The target is a bacterial DUF4242 domain-containing protein, possibly a single domain of it.

Target sequence: MAPMHTYMVDCDLPGMTREQLAGSQARIQRACEQAAARGDVVRYLRAIWVPVDGRVMYLFQAPDATAVEAVCRAAEVPFLRVVDAVDGNGL

Starting nanobody (both chains are numbered sequentially): QVQLQESGGGLVQAGDSLRLSCAASGRTSSIIIMGWFRQAPGKEREFVAGIFSRSGFTHYADFVKGRFTISRDNVKNTVYLQMNSLKPEDTAVYYCAARVRDSGGLSPGQFDYWGQGTQVTVSS

A model of the two together, with the target as the first chain:
Amino acid sequence: MAPMHTYMVDCDLPGMTREQLAGSQARIQRACEQAAARGDVVRYLRAIWVPVDGRVMYLFQAPDATAVEAVCRAAEVPFLRVVDAVDGNGL
Amino acid sequence: QVQLQESGGGLVQAGDSLRLSCAASGRTSSIIIMGWFRQAPGKEREFVAGIFSRSGFTHYADFVKGRFTISRDNVKNTVYLQMNSLKPEDTAVYYCAARVRDSGGLSPGQFDYWGQGTQVTVSS
Repeated sequence: MAPMHTYMVDCDLPGMTREQLAGSQARIQRACEQAAARGDVVRYLRAIWVPVDGRVMYLFQAPDATAVEAVCRAAEVPFLRVVDAVDGNGL
Repeated sequence: QVQLQESGGGLVQAGDSLRLSCAASGRTSSIIIMGWFRQAPGKEREFVAGIFSRSGFTHYADFVKGRFTISRDNVKNTVYLQMNSLKPEDTAVYYCAARVRDSGGLSPGQFDYWGQGTQVTVSS
């Protein structure tokens, strides 16, 4: 069993609305379900949205960043980068 | 490898509508996102609206507030910006832009190809 890591997906989305954020999360959930059907376990955790900066950070758990990138592309979520992250609550 | 040509700008009165067009040519199948940006004198270029080439999924800046609609004609490889209820604050040069890279954001530096721009002037 491959170890699961936390990933942060850094998105530059100027002018995003609450409705658009909700829609992106629904698309992410569907993409994660489709990945699971192929045996790729990618779990979406939550989004952190900073409206003043036009930035959204989506948090995932997955075995590698490539799996997270594939989910984001399937979900139509443009992203700058996918990076290893540590959730401070899990320390 | 991608060329973009805007049209449809002009001088109008507050409350009027305009429709901008952006015709894409070249390797258009490589385009991931097309978008509209604007730049007023002395200000930075800012995102207005974008559309994913394959899915047609759209993004809008909050200041649009339902006044503008981005759309695409897949046959003509043309993207439109329908601008309704125009305000003097909308006065700017409007640029069409395209990104061919799979990853990137919606800020100006994230787009690879740009048109020459079309002036929109809204008088009170």

All the structures and binding effects below are computed, and none has been measured.

## Mutant 1: positions 52 and 102

If the binder is given Phe52 to Ile in CDR2 and Asp102 to Phe in CDR3, it is predicted to bind worse. In the starting design, Phe52 rests against target Pro78 and Asp102 forms a salt bridge with target Arg73. The mutant cannot be placed reliably, and neither swap can be blamed individually. The starting design remains the parent sequence.

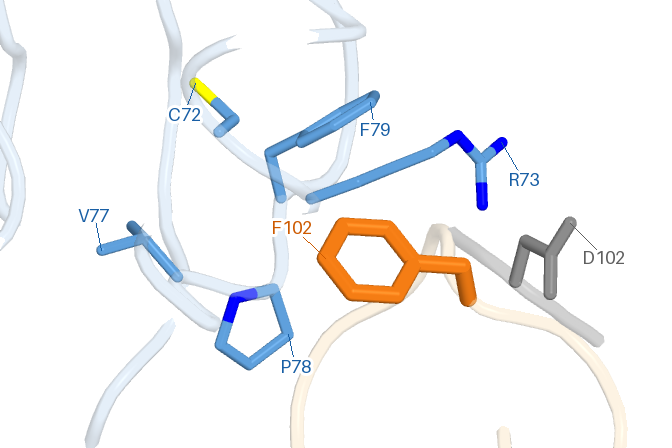
Asp102 to Phe near target Cys72, Arg73 and Val77 through Phe79, with the old side chain gray, the new one orange and target residues blue. These views use one predicted model apiece and draw its polar contacts as dashes; only those that persist from model to model count as bonds in the text.

## Mutant 2: positions 57 and 102

Combining Phe57 to Glu in CDR2 with Asp102 to Phe gives predicted binding that outperforms the parent sequence. Phe102 trades the salt bridge for a broad patch of the target: Cys72, Arg73 and Glu76 through Phe79. Much of that patch is nonpolar, which should suit an aromatic ring.

Position 57 shifts from target Arg27 to Gln20. Binder Arg54 gains a salt bridge with target Glu76, and binder Thr58 a backbone hydrogen bond to Gln20, though hydrogen bonds from binder Ser55, Asp62 and Leu106 are lost. Both swaps carry forward.

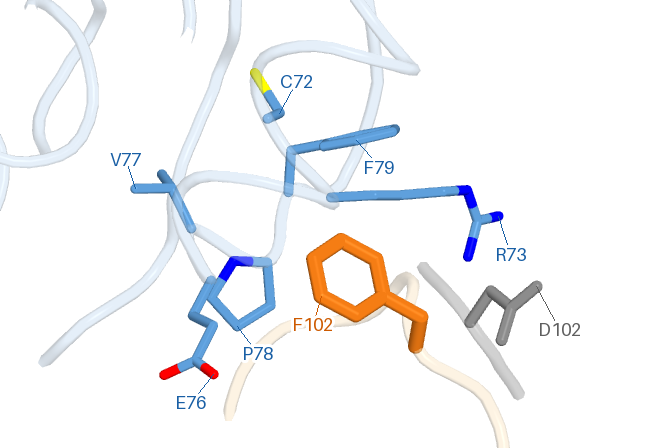
Asp102 to Phe beside target Cys72, Arg73 and Glu76 through Phe79.

## Mutant 3: positions 102 and 103

Phe102 to Trp with Ser103 to Arg is worth a look, because the pair sharply impairs predicted binding. Phe102 covers its patch and Ser103 only grazes target Phe79, whereas the mutant has no dependable pose. The larger ring may not fit, or arginine may be unwelcome near target Arg73.

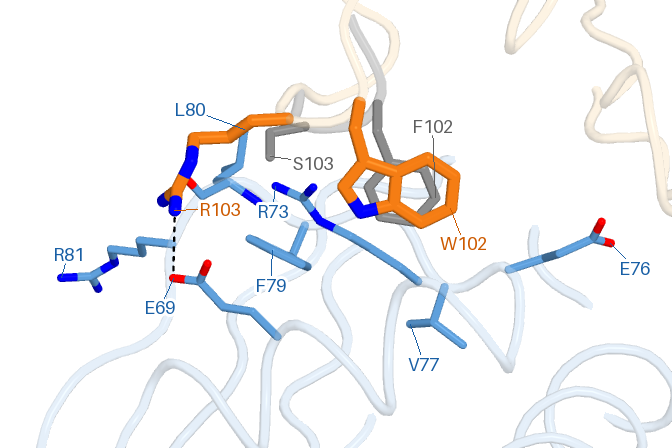
Phe102 to Trp and Ser103 to Arg, with target residues including Arg73, Glu76 and Phe79.

## Mutant 4: position 102

The Phe102 to Asp reversion is set against the parent sequence, and its computed binding is far inferior. The model no longer settles on a pose. This single swap shows that Phe102 matters with Glu57 present, probably because a small charged group cannot cover the nonpolar surface around target Val77, Pro78 and Phe79.

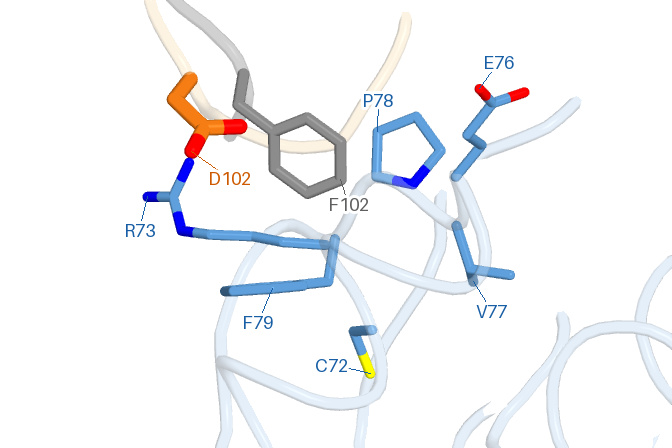
Phe102 to Asp laid onto the earlier design's pose, beside target Cys72, Arg73 and Glu76 through Phe79.

## Mutant 5: position 106

If Leu106 to Gln were made in CDR3, binding would be expected to weaken. Leucine leans on target Pro14 and makes a backbone hydrogen bond to target Asp12, while glutamine holds no lasting contact. New contacts from binder His59 and Phe102 do not compensate, suggesting that this spot prefers a nonpolar side chain.

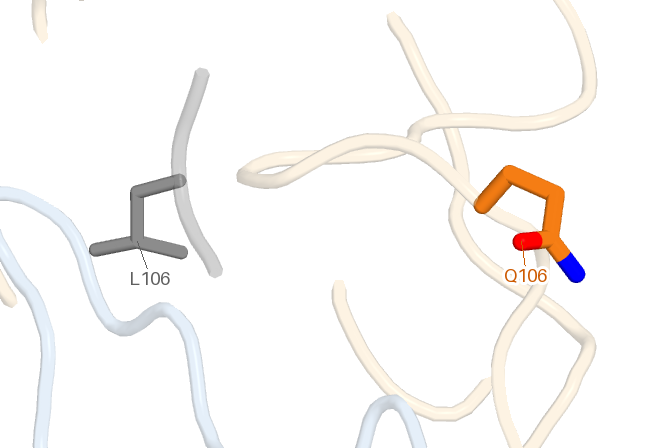
Leu106 to Gln, with the old binder laid onto the new pose and no target residue close enough to draw.

## Mutant 6: position 52

Give the binder Phe52 to Tyr and it is expected to bind no differently. Tyrosine keeps the contact with target Pro78 and loses the one the parent sequence makes with target Leu13. The added hydroxyl finds no hydrogen bond on the target, and the swap is not kept.

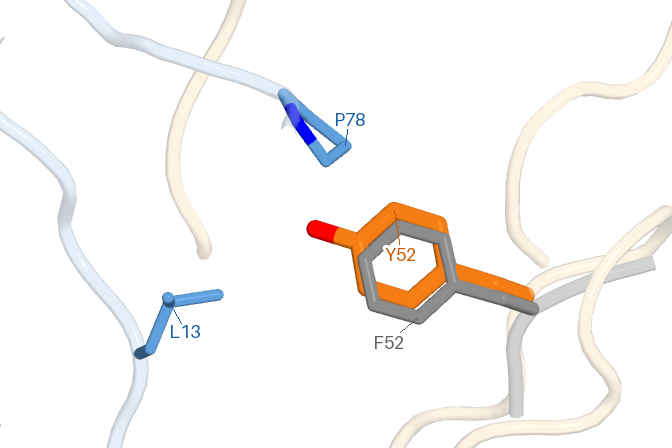
Phe52 to Tyr beside target Leu13 and Pro78.

## Mutant 7: positions 99 and 104

The mutant with Arg99 to Lys and Gly104 to Asp, both in CDR3, badly underperforms the parent sequence in predicted binding. Arg99 only brushes target Pro78, but Gly104 forms a backbone-to-backbone hydrogen bond with target Phe79. No reliable pose survives the swaps. Such a close approach may leave no room for a side chain at 104, although the lysine could also contribute.

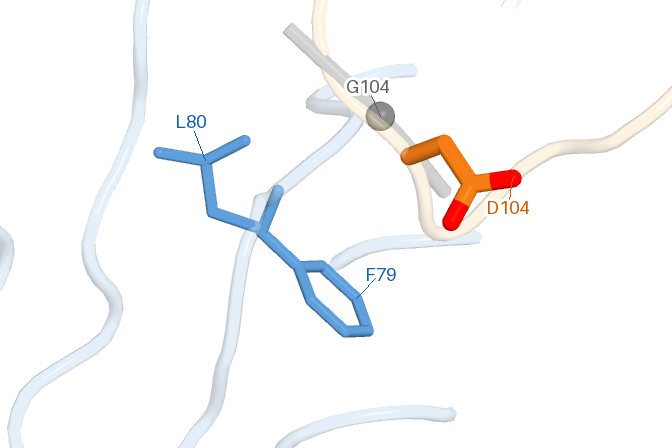
Gly104 to Asp beside target Phe79 and Leu80.

## Mutant 8: position 106

Leu106 to Phe deserves a look, because it improves predicted binding. The backbone hydrogen bond to target Asp12 stays, and the side chain now lies along target Asp12, Leu13 and Pro14, where leucine covered only Pro14. The broader nonpolar face probably explains the gain, even though binder Phe52 loses touch with Leu13. This becomes the parent sequence.

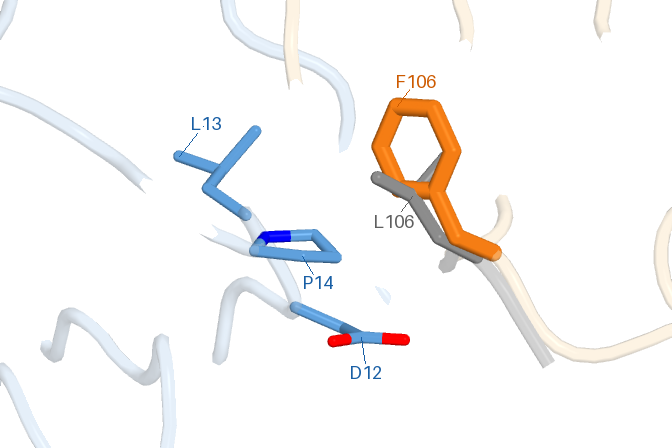
Leu106 to Phe beside target Asp12, Leu13 and Pro14.

## Mutant 9: positions 103 and 107

When Ser103 to Thr with Ser107 to Arg is set against the parent sequence, computed binding is about the same. Thr103 sits more firmly on target Phe79 than serine does. Ser107 hardly reaches target Asp12, and its replacement lands near the like charge of target Arg55. A gain and a penalty may cancel, or both swaps may matter little. Neither carries forward.

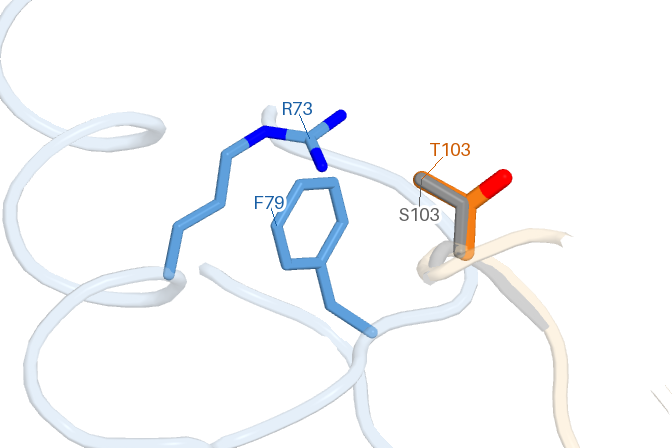
Ser103 to Thr beside target Arg73 and Phe79.

## Mutant 10: position 58

If Thr58 to Trp were made in CDR2, binding would be expected to suffer. Tryptophan retains the backbone hydrogen bond to target Gln20 and adds side-chain contact with it, and binder Ser55 regains a hydrogen bond to target Glu76. However, binder Glu57, His59 and Phe106 lose their contacts with target Gln20, Met16 and Leu13, respectively. In this setting, the large ring seems to unsettle other residues.

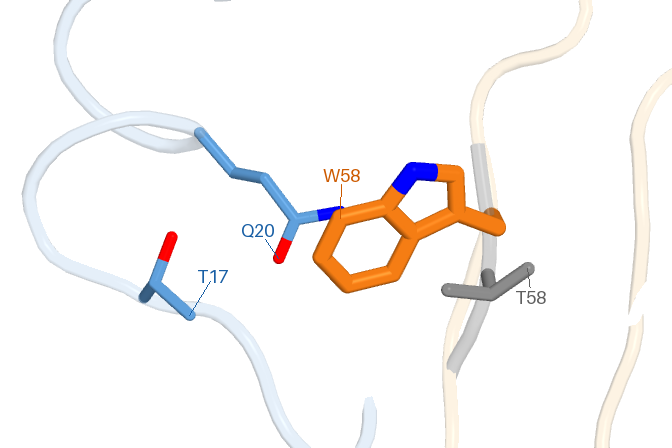
Thr58 to Trp beside target Thr17 and Gln20.

## Mutant 11: positions 52 and 58

If the binder is given both Phe52 to Ile and Thr58 to Trp, it is predicted to bind worse. Ile52 still meets target Pro78, and Trp58 keeps the backbone bond to target Gln20. Binder Ser55 and His59 even gain contacts, so the interface offers no clear explanation. Trp58 is the likelier cause, since it is unfavorable alone in this parent sequence.

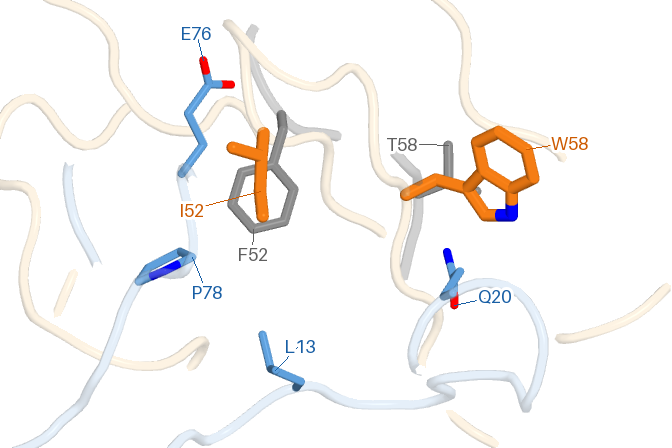
Phe52 to Ile and Thr58 to Trp, with target Leu13, Gln20, Glu76 and Pro78.

## Mutant 12: positions 52 and 107

With Phe52 to Ile and Ser107 to Arg, predicted binding parallels the parent sequence. Isoleucine takes over the contact with target Pro78, so an aromatic ring seems unnecessary there. Arg107 finds no stable partner in place of serine's faint contact with target Asp12. The parent sequence stays unchanged.

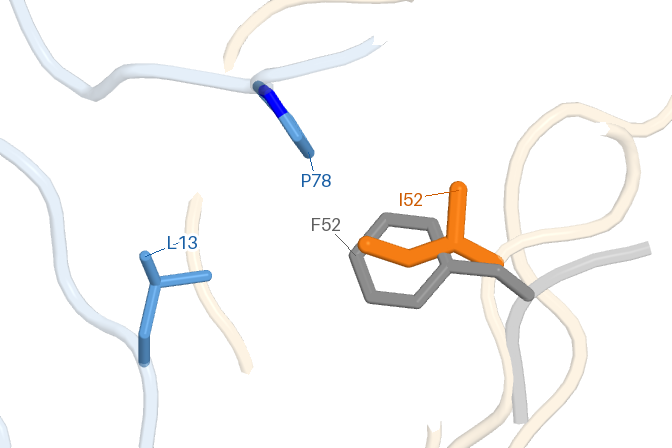
Phe52 to Ile beside target Leu13 and Pro78.

## Mutant 13: positions 53 and 110

Ser53 to Trp in CDR2 with Gln110 to Asp in CDR3 is worth a look, because the pair improves predicted binding. The contacts do not explain it. Position 53 has no consistent target contact before or after, and position 110 trades a marginal touch on target Leu80 for a place near the like charge of target Asp12. An effect on loop shape is possible. Both swaps join the parent sequence.

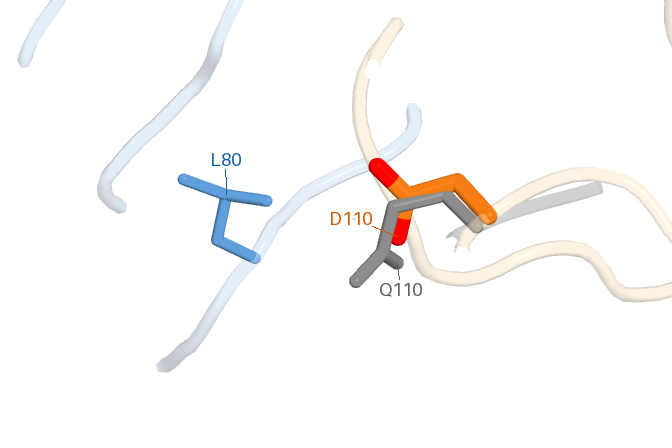
Gln110 to Asp beside target Leu80.

## Mutant 14: position 109

Gly109 to Glu in CDR3 is set against the parent sequence, and its modelled binding is essentially indistinguishable. Neither residue engages the target steadily, which probably explains why the added charge is tolerated. Glycine stays.

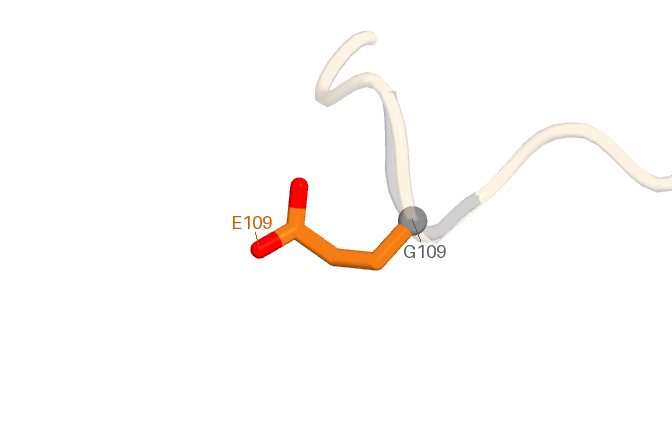
Gly109 to Glu, with no target residue close enough to draw.

## Mutant 15: position 102

If Phe102 to Arg were made, predicted binding would be severely compromised. The ring's contacts with target Cys72, Arg73 and Glu76 through Phe79 give way to an uncertain pose. Arginine would bring a positive charge to a largely nonpolar patch beside Arg73. As with aspartate, charge seems a poor substitute for the ring.

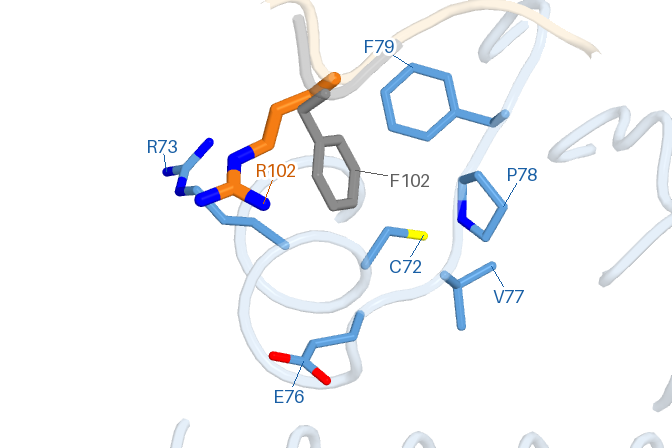
Phe102 to Arg beside target Cys72, Arg73 and Glu76 through Phe79.

## Mutant 16: positions 57 and 102

Give the binder Glu57 to Lys and Phe102 to Val, and it is expected to bind far worse. Glu57 lies against target Gln20 and Phe102 spans its usual patch, but the mutant cannot be positioned with confidence. Valine may be too short, and lysine may be repelled by target Arg27. Their effects cannot be separated here.

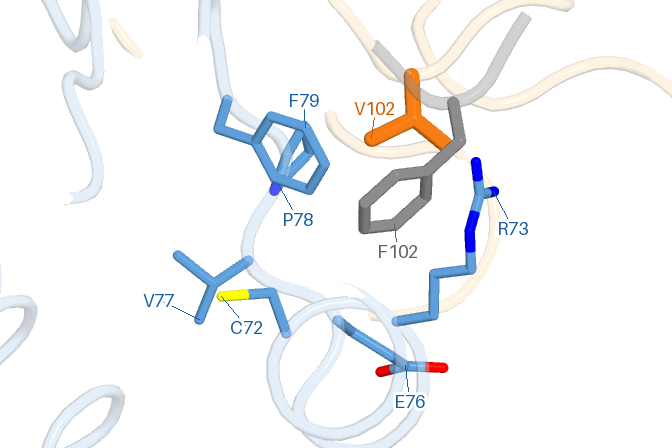
Phe102 to Val laid onto the earlier design's pose, beside target Cys72, Arg73 and Glu76 through Phe79.

## Mutant 17: positions 102 and 105

The mutant with Phe102 to Leu and Gly105 to Ala falls far behind the parent sequence in predicted binding. Leucine keeps most of the patch, losing target Glu76 but adding a backbone hydrogen bond with target Phe79. Ala105 presses against target Asp12, which glycine only skims.

Meanwhile, binder Phe106 loses its backbone bond to Asp12, and binder Arg54's salt bridge with Glu76 gives way to hydrogen bonds from Arg54 and Ser55. The new methyl may displace the loop, or leucine may fill the patch less well.

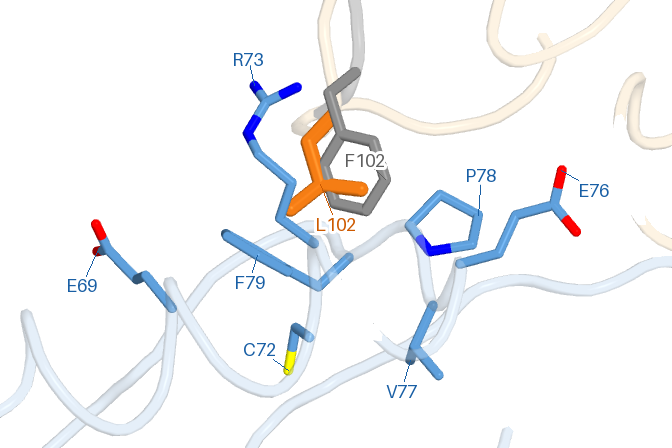
Phe102 to Leu, with target residues including Cys72, Arg73 and Glu76 through Phe79.

## Mutant 18: positions 52 and 103

Phe52 to Ile with Ser103 to Thr merits a look, because together they improve predicted binding. Ile52 keeps the contact with target Pro78, and Thr103 settles against target Leu80, whereas serine only grazes target Arg73 and Phe79. Binder Glu57 gains a salt bridge with target Arg27, and framework Tyr60 a backbone-to-backbone hydrogen bond with target Pro14.

The binder may be seating slightly differently. Each swap has appeared before in a mutant with unchanged predicted binding, so neither earns the credit alone. Both carry forward.

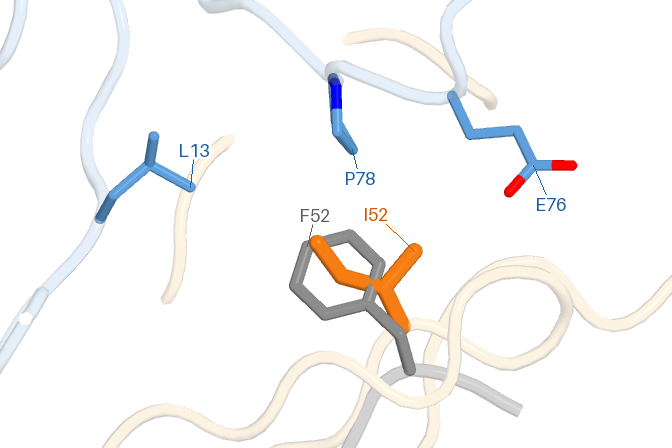
Phe52 to Ile beside target Leu13, Glu76 and Pro78.

## Mutant 19: position 58

Thr58 to Trp is set against this updated parent sequence, and computed binding is about the same. The backbone bond to target Gln20 persists, and the ring lies against target Thr17 and Gln20. This time no other contacts are lost, which may be why the earlier penalty disappears. The swap brings no gain and is not kept.

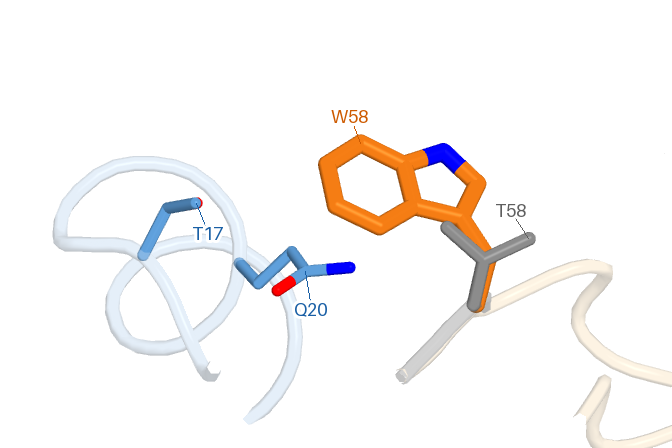
Thr58 to Trp beside target Thr17 and Gln20.

## What the predictions favor

The best design overall is mutant 18, carrying Ile52, Trp53, Glu57, Phe102, Thr103, Phe106 and Asp110. It is predicted to bind far better than the starting design, with moderate confidence in the modelled interface.

Final sequence: QVQLQESGGGLVQAGDSLRLSCAASGRTSSIIIMGWFRQAPGKEREFVAGIIWRSGETHYADFVKGRFTISRDNVKNTVYLQMNSLKPEDTAVYYCAARVRFTGGFSPGDFDYWGQGTQVTVSS

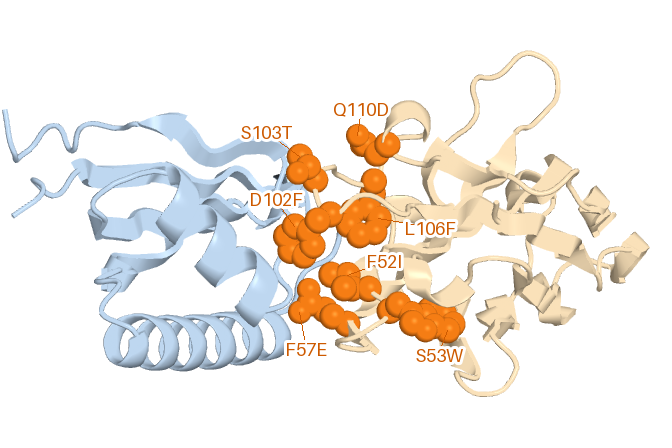
The final complex, with the target pale blue, the binder pale orange and side chains that differ from the start as orange spheres.

The predictions favor a binder that covers two target loops with nonpolar side chains and backbone hydrogen bonds. On the loop from target Glu76 to Phe79, they favor phenylalanine at binder position 102, supported by Gly104 bonding to Phe79 and Thr103 touching neighboring Leu80. Position 52 can meet target Pro78 with isoleucine or an aromatic ring. On the loop from target Asp12 to Met16, they favor phenylalanine at 106, alongside binder Phe47, His59 and Tyr60.

Binder Arg54 and Glu57 supply complementary charges for target Glu76 and Arg27, while Thr58 holds target Gln20 through a backbone bond. Trp53 and Asp110 are favored as a pair, for reasons the contacts leave open.

The clearest things to avoid are a charge at 102 and glutamine at 106, and tryptophan at 58 is neutral at best. Other replacements for Phe102, and side chains at Gly104 or Gly105, also look risky, although they were tested only in combination with other swaps.